Student: A lone proline sits among the lysines of a mostly helical site on our target, a bacterial toxin of the RelE/ParE family from a type II toxin-antitoxin system.

The target sequence is: MKIIYKDTFVERFEKQLKYIAKNNPKSARKLKSELLQRIKSIPENPYLFRKSIYFENDSIRDLVHKGYTIVFRIHENQIELFGFIRFQEKPTD

The starting binder, a nanobody, is: QVQLQESGGGLVQPGGSLRLSCAASGSISSFLSVGWYRQPPGKQREWVATIAAGDTTEYADSVKGRFAISRDNAKNTVYLQMNDLKPEDTAVYYCNAEGLLTESWGQGTQVTVSS

In silico complex, binder last:
């Protein structure tokens, strides 16, 4: 089962990583590594991930990690990553 | 695929200086980071320095205070200024550019520090 990285996912994730890296490059590298490792595990059992809270489609799932949500679609022999969402943090954080 | 080409290596005496250049065939600002690695004779490749978004830099302990990494986005080039060179700095120096899903390496440039 192949993983497809859509531009909408790649661009948003890269933007967040660049933002974090301005002041904390170690944290940016850690987030990148942890999320990519979890993404690579999706094909093992993609339906174990929760149904997406953003879409009414049972084939769209959410991978949640440390305040980030990766939205992906299960279609035929492919896992398509198309969304990257950061939960809003408190203004004082 | 972005291609990287290092230049500026050579033979230098201890205490001398060299400036390495890493020219990219495309925009270096599109990468998450660009860095320098080196492979001393008979040893494994080791990290030297990295420049990330916002021009935040990091250095290996062995080169702190002597080496400086910088970049010129208009020229798509990253530099490694090496000062107070020592024989243990002798190595092939490689440029590396890292994106989210991509990684590019140059072919390397030889730096030899010898009397």
């Amino acid at each position: 089962m192949k993983i497809i990285y859509k531009d909408t996912f790649v661009e948003r994730f890269e933007k967040q990583l660049k933002y974090i890296a301005k002041n904390n490059p170690k944290s940016a590298r850690k987030l990148k590594s942890e999320l990519l490792q979890r993404i690579k595990s999706i094909p093992e059992n993609p339906y174990l991930f929760r149904k997406s809270i953003y879409f009414e489609n049972d084939s769209i799932r959410d991978l949640v990690h440390k305040g980030y949500t990766i939205v992906f679609r299960i279609h035929e022999n492919q896992i398509e990553l198309f969304g990257f969402i950061r939960f809003q943090e408190k203004p004082t954080d | 695929q972005v291609q990287l080409q290092e230049s500026g290596g050579g033979l230098v005496q201890p205490g001398g200086s060299l400036r390495l250049s890493c020219a990219a065939s495309g925009s270096i600002s599109s990468f998450l980071s660009v860095g320098w690695y080196r492979q001393p004779p008979g040893k494994q490749r080791e990290w030297v320095a990295t420049i990330a978004a916002g021009d935040t830099t990091e250095y290996a302990d062995s080169v702190k205070g002597r080496f400086a990494i910088s970049r010129d986005n208009a020229k798509n080039t990253v530099y490694l200024q090496m000062n107070d060179l020592k024989p243990e700095d002798t190595a092939v120096y490689y440029c590396n550019a890292e994106g989210l899903l991509t990684e590019s390496w140059g072919q390397g440039t030889q730096v030899t520090v010898s009397s």

How do they meet?

Tutor: That proline is target P25, and the binder's CDR2 loop lies against it. CDR1 sits by target K18, while CDR3 reaches a hydrophobic patch formed by target Y5, V10, F13 and L36. Numbering is sequential along each chain and follows no antibody scheme. All structures and outcomes here are predictions, unsupported by any experiment. Each round makes substitutions in the template, meaning the best binder so far, and is judged against it.

Student: What does T56->L in CDR2 do?

Tutor: Predicted affinity falls sharply. Binder T56 hydrogen-bonds to the backbone of target K22 and rests against P25. Leucine touches target K22, N23 and P25, and binder A52 also comes against P25, but the hydrogen bond disappears. The added packing seems a poor trade for that bond.

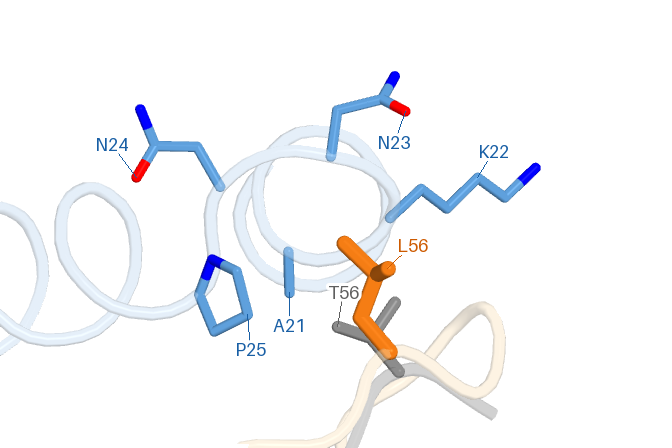
T56->L beside target K22, N23 and P25, with the old side chain in gray, the new one in orange and target residues in blue. Here and below, any dashes link polar atoms that lie close in one sampled model; some don't hold up in repeat predictions, and the text doesn't count them.

Student: And A52->E, in the same loop?

Tutor: The modelled interface deteriorates badly. Binder A52 only grazes target A21, and with glutamate the nanobody has no reliable placement. A charge may be hard to accommodate beside the nonpolar target A21 and P25, though there are no new contacts to confirm that.

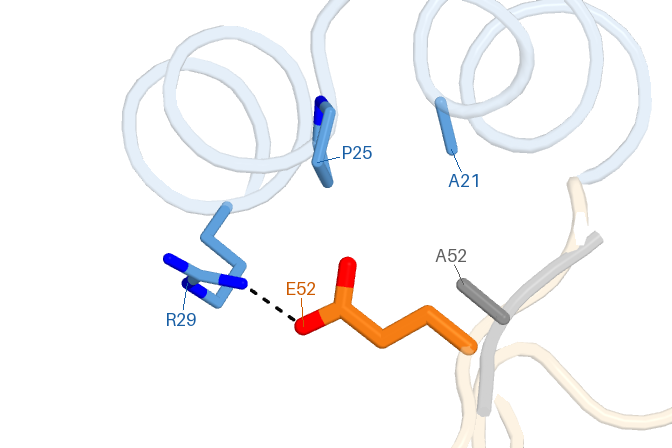
A52->E with target A21, P25 and R29.

Student: What about E58->G, also in CDR2?

Tutor: Predicted affinity is far lower. Binder E58 lies against target P25 and forms a salt bridge with R29. Glycine has no side chain for either job, and the binding arrangement becomes uncertain. The lost charge pair, lost packing or extra backbone flexibility could each contribute.

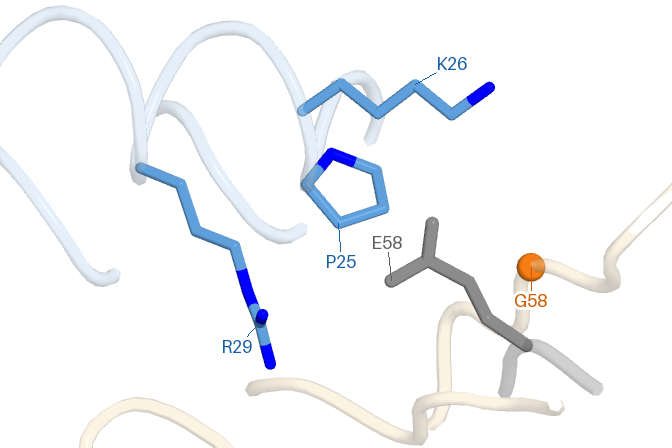
E58->G with target P25, K26 and R29.

Student: How does F31->Y in CDR1 fare together with G54->Y in CDR2?

Tutor: Predicted affinity rises, and this pair enters the template. Binder position 31 only brushes target K18 with either ring. Binder Y54, however, lies against target K22, which glycine hardly reaches, and binder S30 gains a backbone hydrogen bond to target K18. An aromatic ring suits the long hydrocarbon stem of lysine, so Y54 is a plausible contributor, but this round cannot separate the two substitutions.

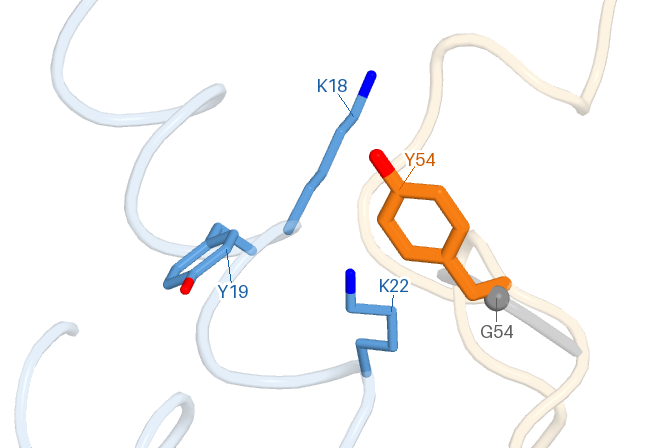
G54->Y with target K18, Y19 and K22.

Student: What follows from S29->K and Y31->R in CDR1?

Tutor: Predicted affinity decreases, so the template stays. Binder S29 skims target K18, whereas K29 makes no lasting contact, and position 31 remains marginal. Those contacts explain little. One possibility is that two extra positive charges are unwelcome near a lysine-rich surface.

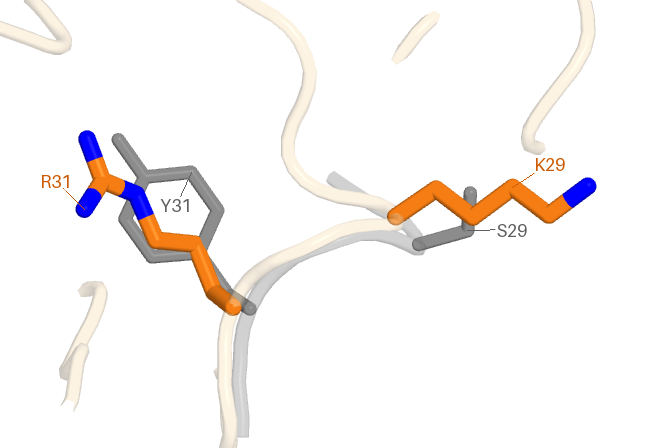
S29->K and Y31->R, with no target residue near enough to draw.

Student: And G99->R in CDR3?

Tutor: The modelled interface improves, and R99 is carried forward. Binder G99 offers a backbone hydrogen bond to target K32. Arginine instead makes a salt bridge with target E14, and neighbouring binder L100 gains a backbone hydrogen bond to that same glutamate. Positive charge probably helps here because it reaches the site's one acidic residue.

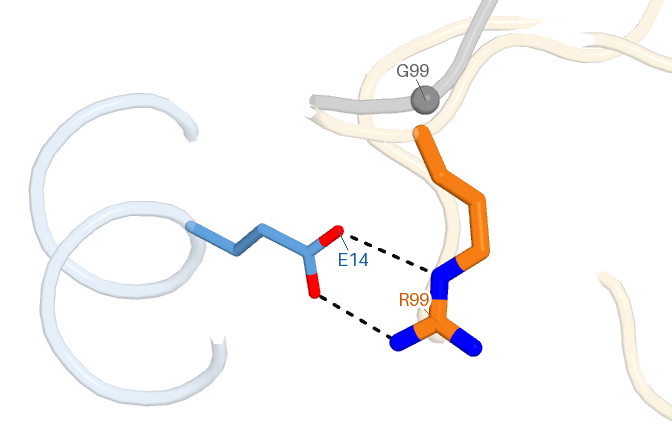
G99->R with target E14.

Student: What happens with S30->R plus L32->Y in CDR1?

Tutor: Predicted affinity falls steeply. In the template, binder S30 makes its backbone hydrogen bond to target K18, and binder L32 nestles against target E14, L17 and K18. The variant cannot be placed with confidence. Tyrosine may be too bulky there, or arginine may repel the target's lysines, and neither effect is isolated.

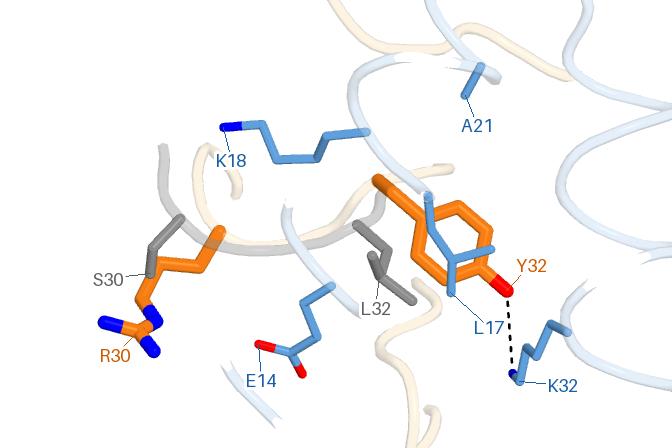
S30->R and L32->Y with target E14, L17, K18, A21 and K32.

Student: How about Y31->T in CDR1 combined with T56->L in CDR2?

Tutor: Predicted affinity is much lower. Binder position 31 still only grazes target K18. At binder position 56, leucine keeps contact with target K22 but loses both the hydrogen bond to its backbone and the packing against P25. Since T56->L is costly on its own in the earlier round, it is the likelier cause.

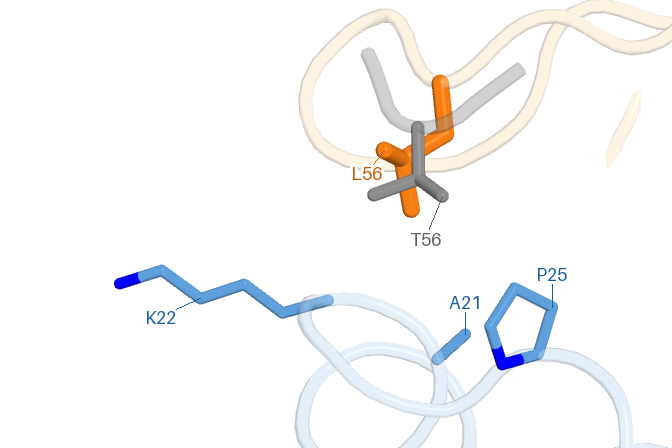
T56->L with target A21, K22 and P25.

Student: What does Y54->F do in CDR2?

Tutor: Predicted affinity is about the same, and the template keeps tyrosine. Binder Y54 now lies against target K18 and K22, while phenylalanine contacts only K22. This suggests that the hydroxyl and the extra K18 contact add little when a ring still covers K22.

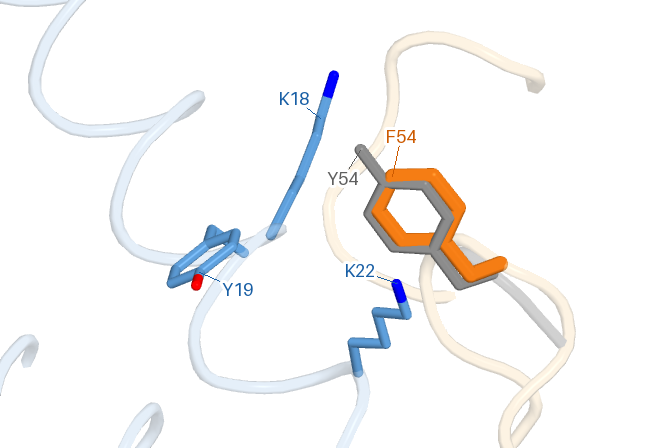
Y54->F with target K18, Y19 and K22.

Student: And A52->Y, nearby?

Tutor: Predicted affinity increases, so Y52 joins Y31, Y54 and R99 in the template. Where alanine scarcely reaches target A21, tyrosine covers A21 and P25 and hydrogen-bonds to target R29. A larger, uncharged side chain apparently fills space that alanine leaves empty, and proline rings are common partners for aromatic ones.

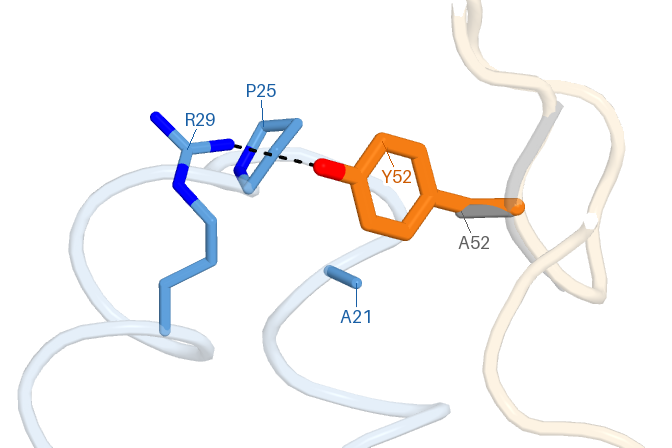
A52->Y with target A21, P25 and R29.

Student: What if that position changes again, with Y52->Q?

Tutor: Predicted affinity holds roughly steady, and Y52 stays. Glutamine keeps the packing against target A21 and P25 without the hydrogen bond to R29, so neither that bond nor an aromatic ring looks essential. Glutamine also resembles glutamate in shape, which points to charge as the trouble with A52->E, although the templates differ.

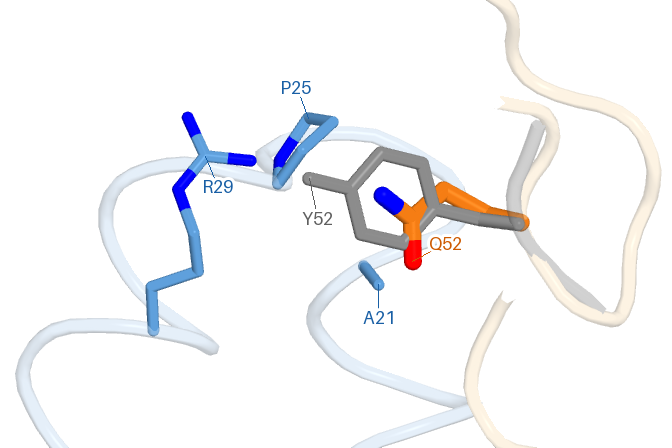
Y52->Q with target A21, P25 and R29.

Student: How does E98->W in CDR3 turn out?

Tutor: The modelled interface deteriorates severely. Binder E98 forms a salt bridge with target K32 in the template. Tryptophan leans against the same lysine but cannot balance its charge. At this spot, an opposite charge appears to be worth much more than a broad ring.

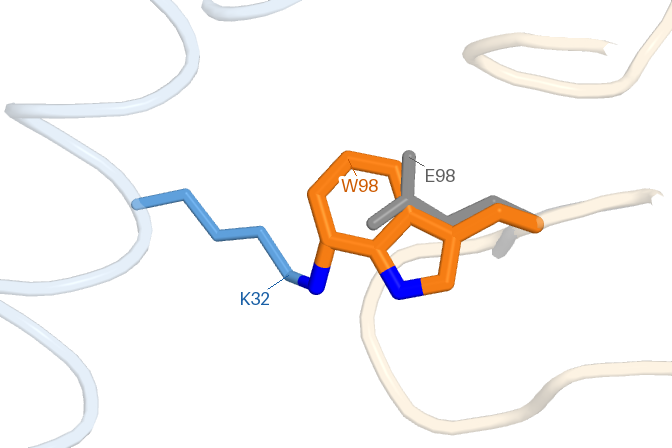
E98->W with target K32.

Student: What about S29->D with Y31->E in CDR1?

Tutor: There is little change in predicted affinity, and neither is kept. Binder D29 makes a backbone hydrogen bond to target K18, which serine only skims, while E31 remains as peripheral as tyrosine. Neither acid forms a salt bridge, which may be why the added negative charge brings no clear benefit.

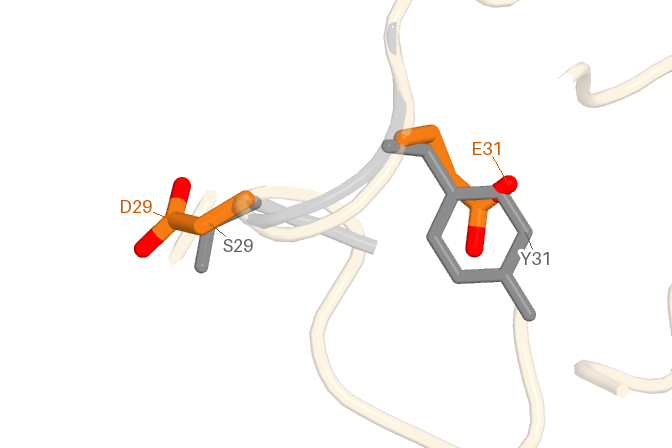
S29->D and Y31->E, with no target residue close enough to show.

Student: And Y52->L together with Y54->E in CDR2?

Tutor: Predicted affinity decreases greatly. Binder L52 keeps contact with target P25 but loses A21 and the hydrogen bond to R29. Binder E54 touches target K22 without a salt bridge and loses K18, and binder T56 comes away from target P25. The loop's fit seems to loosen in several places, though the cost cannot be assigned to either substitution alone.

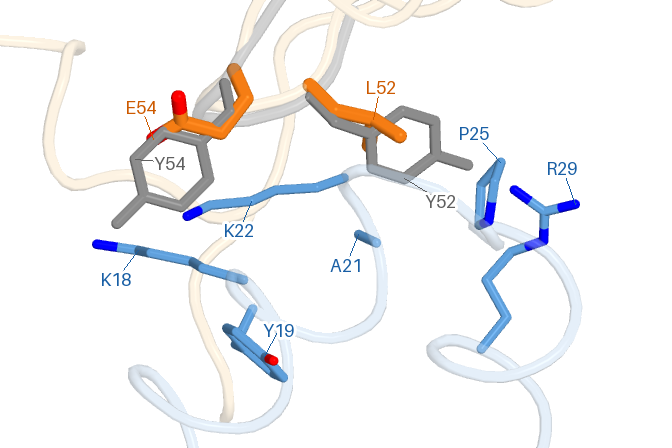
Y52->L and Y54->E with target K18, A21, K22, P25 and R29.

Student: What does L100->Y do in CDR3?

Tutor: Predicted affinity falls a long way. Binder L100 sits among target V10, F13, E14, K32 and L36, with a backbone hydrogen bond to E14. Tyrosine yields no dependable arrangement of the complex. The likely reading is that this largely hydrophobic hollow cannot accept a longer, rigid side chain with a polar tip.

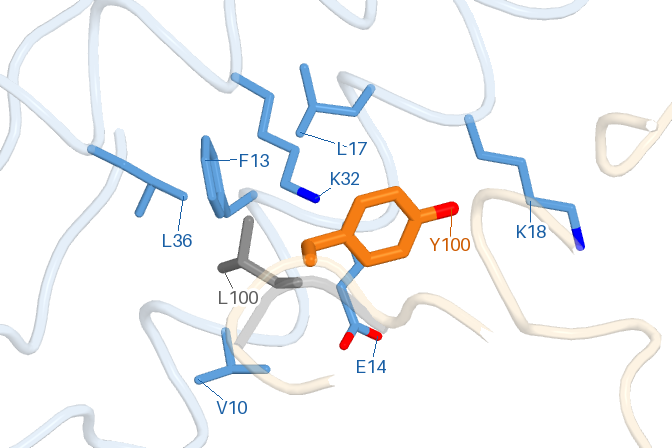
L100->Y with target V10, F13, E14, K32 and L36.

Student: And Y31->L alone, in CDR1?

Tutor: The modelled interface is essentially unchanged, so Y31 remains. Both side chains merely brush target K18. That fits a position at the rim, where an aromatic ring has little to do.

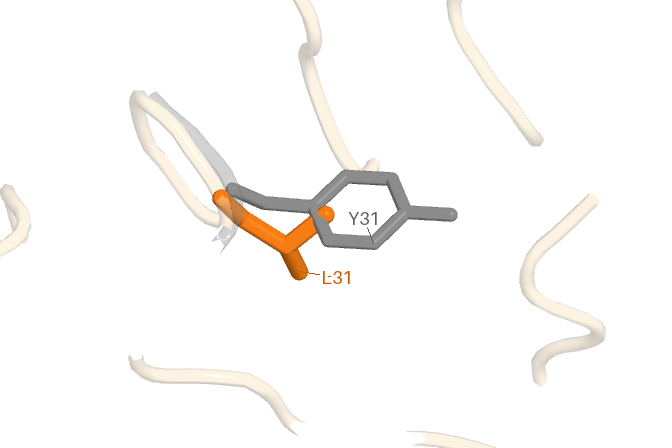
Y31->L, with no target residue within drawing range.

Student: How do R99->K and L100->V fare in CDR3?

Tutor: Predicted affinity is far lower. In the current template, binder R99 has both the salt bridge to target E14 and a backbone hydrogen bond to target K32, and lysine retains only the latter. Binder V100 keeps its contacts with target F13 and E14, including the backbone bond, but loses V10, K32 and L36. Both substitutions preserve chemical class while shortening the side chain, so reach probably matters at one or both positions.

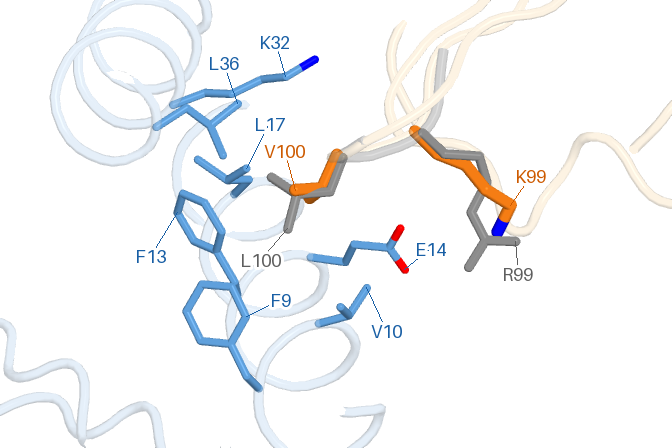
R99->K and L100->V with target V10, F13, E14, K32 and L36.

Student: What comes of S30->Q in CDR1 with L101->Y in CDR3?

Tutor: The modelled interface deteriorates greatly. Binder Q30 preserves the backbone hydrogen bond to target K18. Binder Y101 touches target Y5, as leucine does, and adds V10. Meanwhile, binder L100 exchanges its packing against target K32 for a backbone hydrogen bond. The larger ring may disturb its neighbour, but the contacts do not clearly explain so large a loss, and Q30 may share in it.

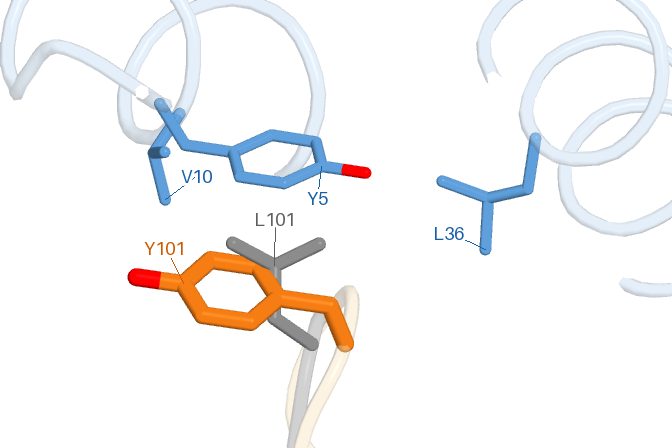
L101->Y with target Y5, V10 and L36.

Student: Where does that leave the template?

Tutor: It is the best design overall, carrying F31->Y, A52->Y, G54->Y and G99->R. Its predicted affinity is far higher than that of the starting nanobody, and its interface is modelled with confidence.

Its sequence is: QVQLQESGGGLVQPGGSLRLSCAASGSISSYLSVGWYRQPPGKQREWVATIYAYDTTEYADSVKGRFAISRDNAKNTVYLQMNDLKPEDTAVYYCNAERLLTESWGQGTQVTVSS

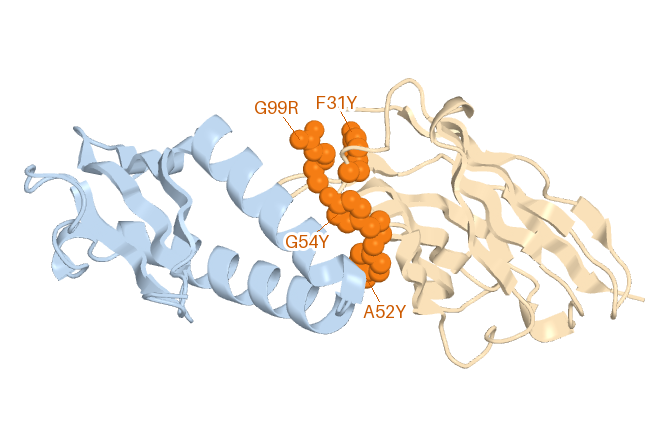
The whole final complex, with the target in pale blue, the binder in pale orange and side chains that differ from the start as orange spheres.

Student: So what does this target want from a binder?

Tutor: In CDR3, the predictions favor leucine at binder position 100, fitted among target V10, F13 and L36, with binder L101 against target Y5. Beside them, they favor two charge pairs: binder E98 with target K32, and binder R99 with target E14.

In CDR2, they favor an uncharged side chain at position 52 that spans target A21 and P25, either tyrosine or glutamine, and an aromatic ring at 54 against target K22. Binder T56 is best kept for its hydrogen bond to the target backbone, and E58 for its salt bridge to target R29. In CDR1, the favored design retains L32 against the target helix and S30 bonded to target K18, while binder positions 29 and 31 accept more variety.

The predictions argue against tyrosine or valine at binder position 100, glutamate at 52, and trading the polar partners at 56 and 98 for hydrophobic bulk. They also disfavor extra positive charge in CDR1 and tyrosine at 32 or 101, although those warnings, like the one about valine, rest on paired substitutions.